User: Which surface of this Oscillospiraceae cytidine deaminase does the nanobody cover?

Target: MTRQEKERLVQAAREARSRCYAPYSHFAVGAAVQGESGNIYTGCNIECASFSATCCAERVAVYHAVMAGEKCLSAVAVAGGAQGDPVRGRTAPCGICRQVLSEFAASDMTVLMAVSEDAYEEVSLGSLLPMSFGPKDLQDTNDM

Starting nanobody: EVQLVESGGGLVQAGGSLRLSCVASGITLEDNITAWYRQPPGNERDWVATIYGGALAYADSVKGRFTVSRDNAKNTLYLQMNSLEPEDTATYYCWDMMFAIWGQGTLVTVSS

Folding the sequences together gives this model.
């Protein structure tokens, strides 16, 4: 990805925070994923008092991309902070969402974590999940 | 099994300080949105603070007086409470959003 593409993805994540439903955490998280098509899909946290129904921003973004027909994702950006406030502080994908991302992305997936309105950090998905299990593990078993 | 256990509550005079702890097992606090809530006697549970990764949010009533932090090696969430007021008297709870579990609570009483 180019610097400009990374900055665009992070900005989409920051802007997606405004759509959140966070009456319990009071924390607005936005996420953006990029598919192999180059298209960007956004999500935000949608909380529910029923535990199994709460959705993280990253999951909402992934479901959005999958529903649009994306088969593989190349990058994700995450931005978090107090609801109604600018982005402040580094926010990584949550542990469950790291596993969801690994279903649709290789270990070299670009992960962009906003730290402020103007800055972000970059890591690979593999660095966040060094021992993950995913469809590659099953496909490697079946591939020649 | 996922479990949150609060400790550190007690009786303190107004203007004093306390540090609450929440030890987690079965989850990694760094990877989840976690929060402190409190329930004053005879009232509803009120949100106090949230932490997710390196990002923090505070209720207006506690900004500047309370600090939330996390020790990832101990998988422990802390609430440092300074300049305590009688209105801070409550049972304090640790809450995890992903598993939607509460701790048992720890009672803080602030006397005038």

Expert: It covers the target's loops around Tyr24 to His26, Glu47 and Arg88 to Cys94, along with neighbouring strand and helix residues such as Phe27, Phe51 and Arg98. All structures and effects here are computed predictions, plausible but unverified by experiment. The starting nanobody is our first baseline.

User: What do binder substitutions Tyr52 to Pro, Trp95 to Phe and Met98 to Trp do to the strength of the complex?

Expert: They are predicted to weaken it greatly. In the baseline, Tyr52 lies against target Phe27, Val29, Thr91 and Cys94, and hydrogen-bonds to Glu58 and the backbone of Ala92 and Cys94. Proline has neither the aromatic ring nor the hydroxyl, but the variant cannot be placed reliably, so the cause is uncertain.

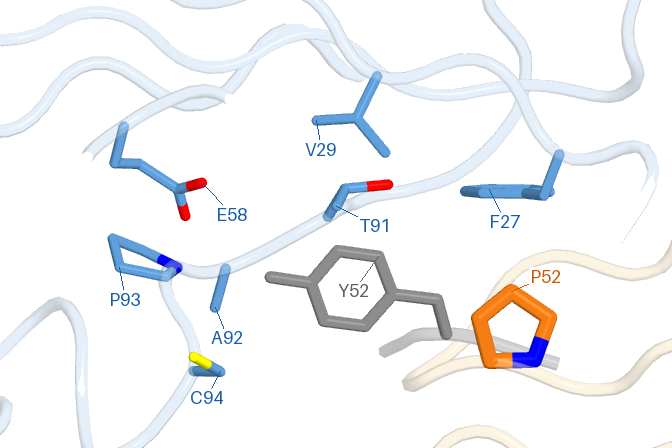
Tyr52 to Pro, with the old side chain gray, the new one orange, and target residues including Phe27, Glu58 and Cys94 blue. These views use one predicted model apiece and draw its polar contacts as dashes; the description keeps to bonds found in a majority of the models.

User: Is Asp31 to Phe with Trp95 to Phe an upgrade over the baseline for binding?

Expert: No, it's a large predicted downgrade, with no dependable binding position. Phenylalanine cannot keep Asp31's salt bridge to target Arg98, and it offers less surface than Trp95 against target Tyr24 and Ser25. Either loss could matter.

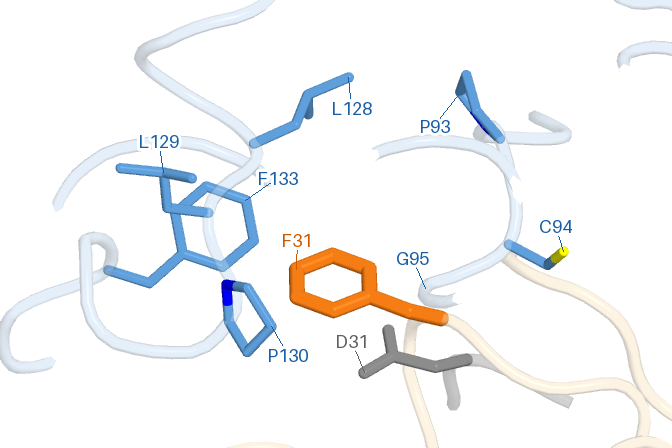
Asp31 to Phe, with target Pro93, Cys94 and Gly95.

User: Do Asp31 to Asn and Phe99 to Tyr reduce binding to the target?

Expert: No, predicted binding holds, and the baseline stays. Asn31 keeps the backbone hydrogen bond to target Gly95 and replaces the Arg98 salt bridge with a hydrogen bond, while Tyr99 meets target Ile96. A charge at binder position 31 seems dispensable here.

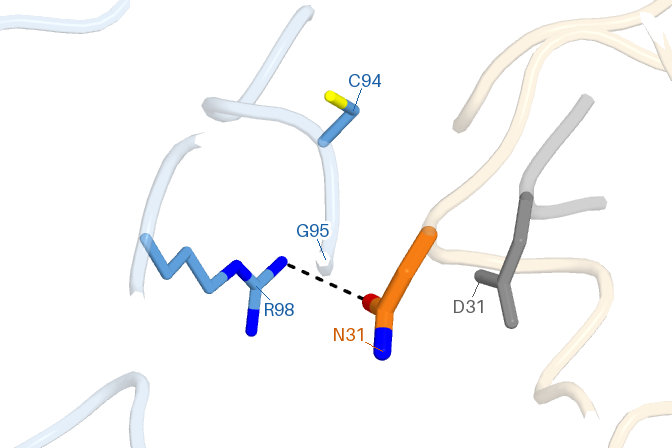
Asp31 to Asn, with target Cys94, Gly95 and Arg98.

User: How do Gly54 to Asn and Ala100 to Leu affect the complex's strength?

Expert: They are expected to weaken it. Baseline Gly54 bonds backbone to backbone with target Arg90, and Ala100 rests on target Phe51. Leucine might crowd that ring, though the variant's placement is too uncertain to tell.

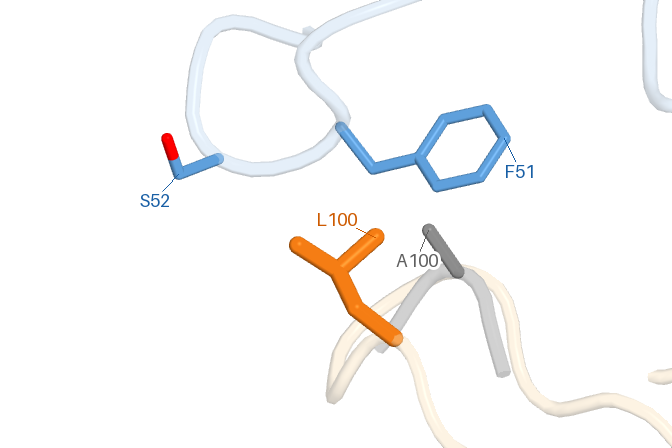
Ala100 to Leu, with target Phe51 and Ser52.

User: Are Asn32 to Asp, Thr34 to Leu and Tyr52 to Phe an upgrade?

Expert: No, they're a predicted downgrade, without a trustworthy docked arrangement. Binder Asn32 and Thr34 have no stable target contacts to lose, so removing Tyr52's hydrogen-bonding hydroxyl is a plausible cause, though not an isolated one.

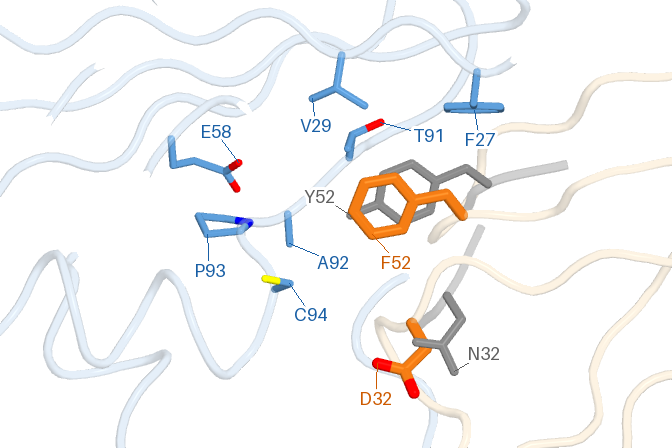
Tyr52 to Phe and Asn32 to Asp, with target Phe27, Glu58, Ala92 and Cys94.

User: Do Leu56 to Phe and Ala100 to Gly reduce binding?

Expert: No, they increase predicted binding, and this variant becomes the baseline. Phe56, like the leucine, only grazes target Phe27 and Ala82, and Gly100 eases off target Phe51. Binder Phe99 gains contact with target Ile96, while binder Ala57 loses target Phe27. These contacts don't clearly explain the gain.

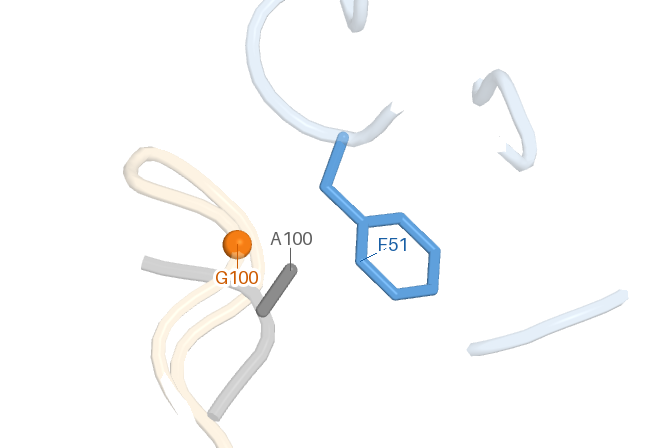
Ala100 to Gly, with target Phe51.

User: What do Gly53 to Asp and Met97 to Leu do to the complex?

Expert: They strengthen it in the prediction, and both carry forward. Where Gly53 merely brushes target Arg90, Asp53 forms a salt bridge with it, packs against Arg90 and Thr91, and hydrogen-bonds to the Ala92 backbone. Leu97 keeps methionine's contacts with target Glu47 and Thr54. The fuller grip on the loop may outweigh the loss of binder Asp31's salt bridge.

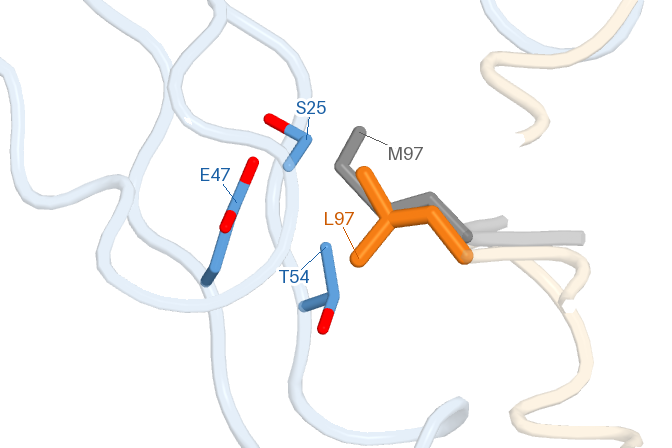
Met97 to Leu, with target Ser25, Glu47 and Thr54.

User: Is combining Asn32 to Asp, Gly54 to Leu and Phe99 to Arg an upgrade?

Expert: Yes, it's a predicted upgrade and the new baseline. Leu54 retains the backbone bond to target Arg90 and adds packing, plausibly because leucine suits arginine's nonpolar stem. Asp32 only skims target Gly95, Arg99 gives up contact with target Phe51, and binder Asp31 regains its salt bridge. No substitution can take sole credit.

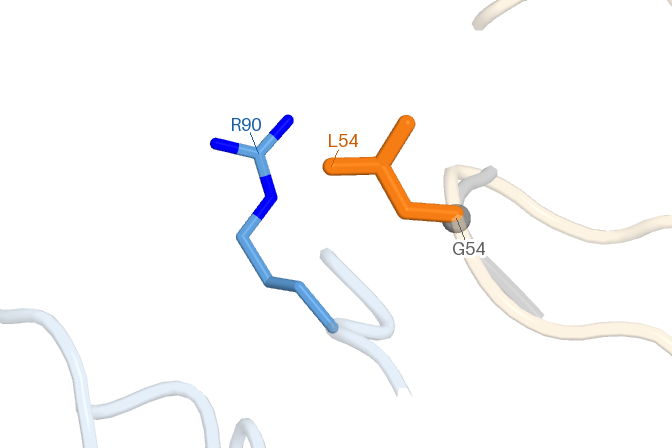
Gly54 to Leu, with target Arg90.

User: Do Thr50 to Leu and Asp53 to Leu reduce binding?

Expert: Yes, predicted binding drops sharply, and no reliable arrangement emerges. Thr50 hydrogen-bonds to the target's Ser25 backbone, and Asp53 makes polar contacts with target Arg90 and Ala92. Leucine side chains can supply none of these, which probably hurts.

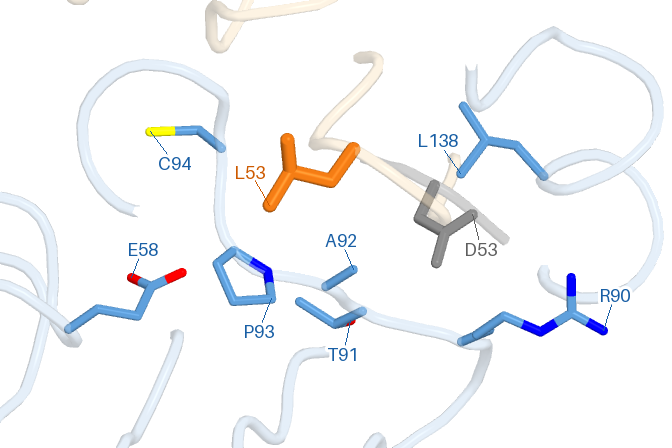
Asp53 to Leu, with target Arg90, Thr91 and Ala92.

User: What happens to the complex's strength with Asp53 to Thr, Leu54 to Ile and Gly100 to Lys?

Expert: It is predicted to fall steeply. The salt bridge and backbone bond to target Arg90 both disappear, while Lys100 reaches target Ala49, Ser50 and Phe51. The nanobody shifts, and its Trp47 and Tyr52 lose hydrogen bonds to target Ser25 and Ala92, respectively. The new contacts apparently don't compensate.

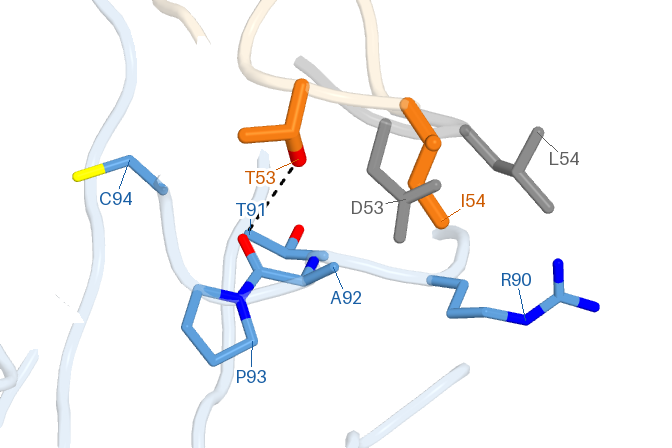
Asp53 to Thr and Leu54 to Ile, with target Arg90 through Cys94.

User: Are Thr50 to Leu, Ala55 to Lys and Leu97 to Met an upgrade?

Expert: No, they're a large computed downgrade, leaving the binding position unresolved. Leucine again removes Thr50's hydroxyl, and lysine may be too long where Ala55 nestles against target Phe27 and Gly89. Methionine seems less suspect, since it fits at binder position 97 in the starting design.

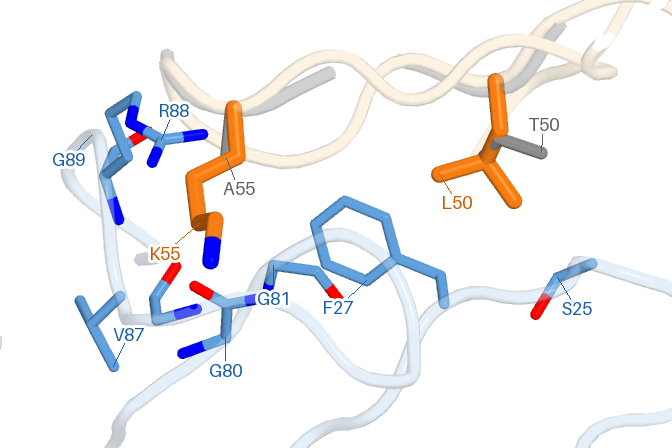
Ala55 to Lys and Thr50 to Leu, laid onto the baseline's pose, with target Ser25, Phe27 and Gly89.

User: Do Tyr52 to Phe, Leu54 to Gly and Leu97 to Met reduce binding?

Expert: Yes, they reduce modelled binding. Phe52 still lies against target Phe27, Thr91 and Cys94, but loses Val29 and the hydrogen bonds to the Ala92 and Cys94 backbone. Gly54 gives up packing against target Arg90, and Met97 trades target Phe51 for Thr54. The missing hydroxyl and thinner loop packing are likely contributors.

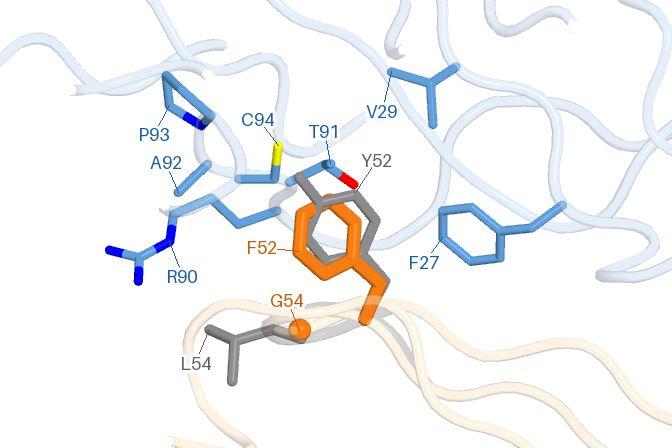
Tyr52 to Phe and Leu54 to Gly, with target Phe27, Arg90, Ala92 and Cys94.

User: What do Leu97 to Trp and Met98 to Arg do to the complex's strength?

Expert: They are predicted to weaken it. Trp97 adds a hydrogen bond to target Glu47, and binder Arg98 keeps methionine's contact with target Ile96. However, binder Asp31 loses its backbone bond to target Gly95, and Tyr52 loses target Val29. Extra bulk, or a charge beside nonpolar isoleucine, may disturb the fit.

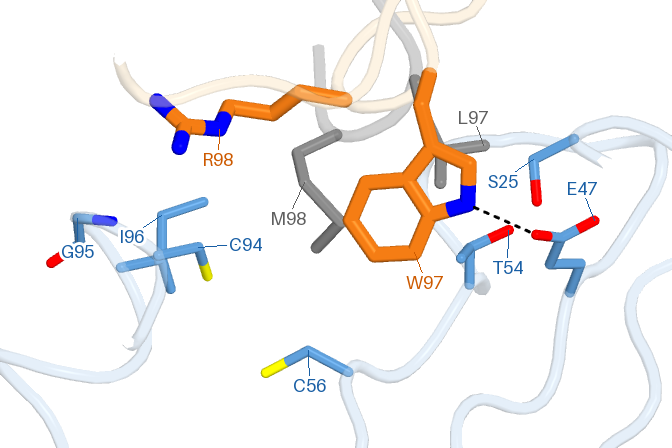
Leu97 to Trp and Met98 to Arg, with target Glu47, Thr54, Cys56 and Ile96.

User: Is Asp53 to Glu with Leu54 to Gly an upgrade?

Expert: No, it's a large predicted downgrade. Glu53 forms salt bridges with target Arg90 and Arg98 but lacks aspartate's bond to the Ala92 backbone, and neither new residue packs against Arg90. Added charge pairing seems a poor replacement for that close fit.

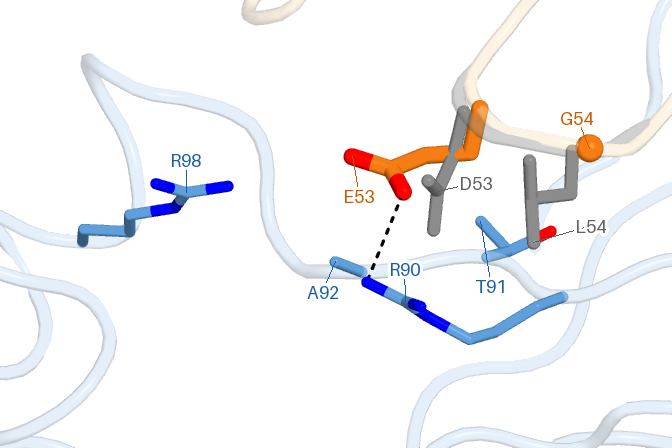
Asp53 to Glu and Leu54 to Gly, with target Arg90, Ala92 and Arg98.

User: Do Asp53 to Tyr and Phe56 to Tyr reduce binding?

Expert: No, they increase predicted binding, and both join the baseline. Tyr53 gives up the salt bridge to target Arg90 but lies along Thr91, Ala92 and Pro93, hydrogen-bonding to the Pro93 backbone and to Arg98. Tyr56 remains peripheral, and binder Trp47 loses its bond to target Ser25. Tyr53's combination of ring and hydroxyl may explain the gain, though the substitutions aren't separated.

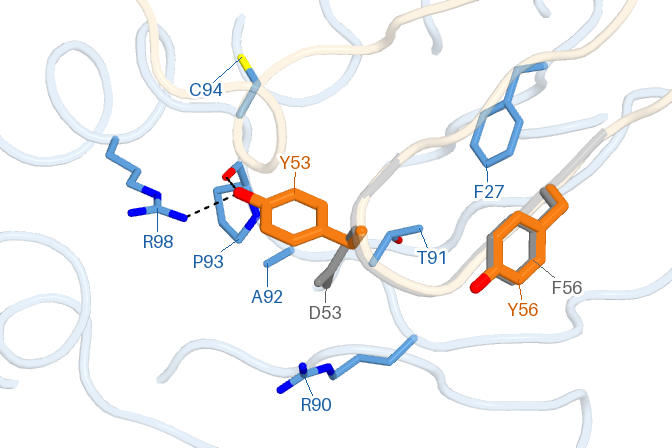
Asp53 to Tyr and Phe56 to Tyr, with target Phe27, Thr91, Pro93 and Arg98.

User: Which design is best overall?

Expert: That variant, predicted to bind far better than the start. It carries Asp32, Tyr53, Leu54, Tyr56, Leu97, Arg99 and Gly100.

Final nanobody: EVQLVESGGGLVQAGGSLRLSCVASGITLEDDITAWYRQPPGNERDWVATIYYLAYAYADSVKGRFTVSRDNAKNTLYLQMNSLEPEDTATYYCWDLMRGIWGQGTLVTVSS

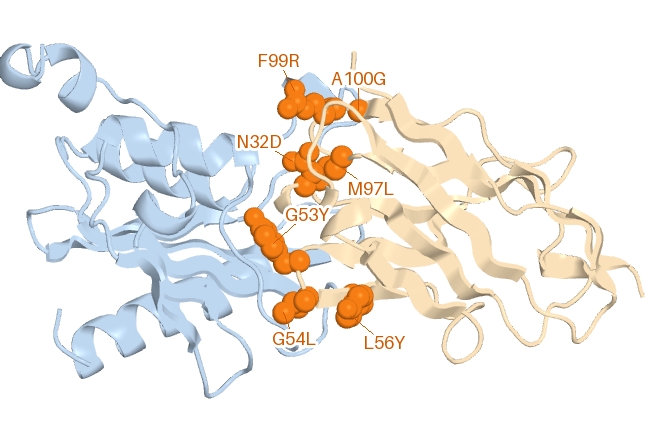
The whole final complex, with the target pale blue, the binder pale orange, and side chains that differ from the start as orange spheres.

User: What does this target want from a binder?

Expert: The predictions favor a CDR2 loop that hugs target Arg90 to Cys94 and hydrogen-bonds to its backbone: tyrosine at binder position 52, tyrosine or else aspartate at 53, and leucine at 54. Around target Tyr24 to Phe27, the best design keeps Thr50's hydroxyl, small Ala55 and aromatic Tyr37, Trp47 and Trp95. Aspartate or asparagine suits binder position 31, medium nonpolar side chains suit 97 and 98, and a small residue suits 100.

Because every variant combines substitutions, the warnings are inferences too. The predictions disfavor removing the hydroxyls at binder positions 50 and 52, adding bulk at 55, 97 or 100, and trading backbone hydrogen bonds and snug packing for extra salt bridges.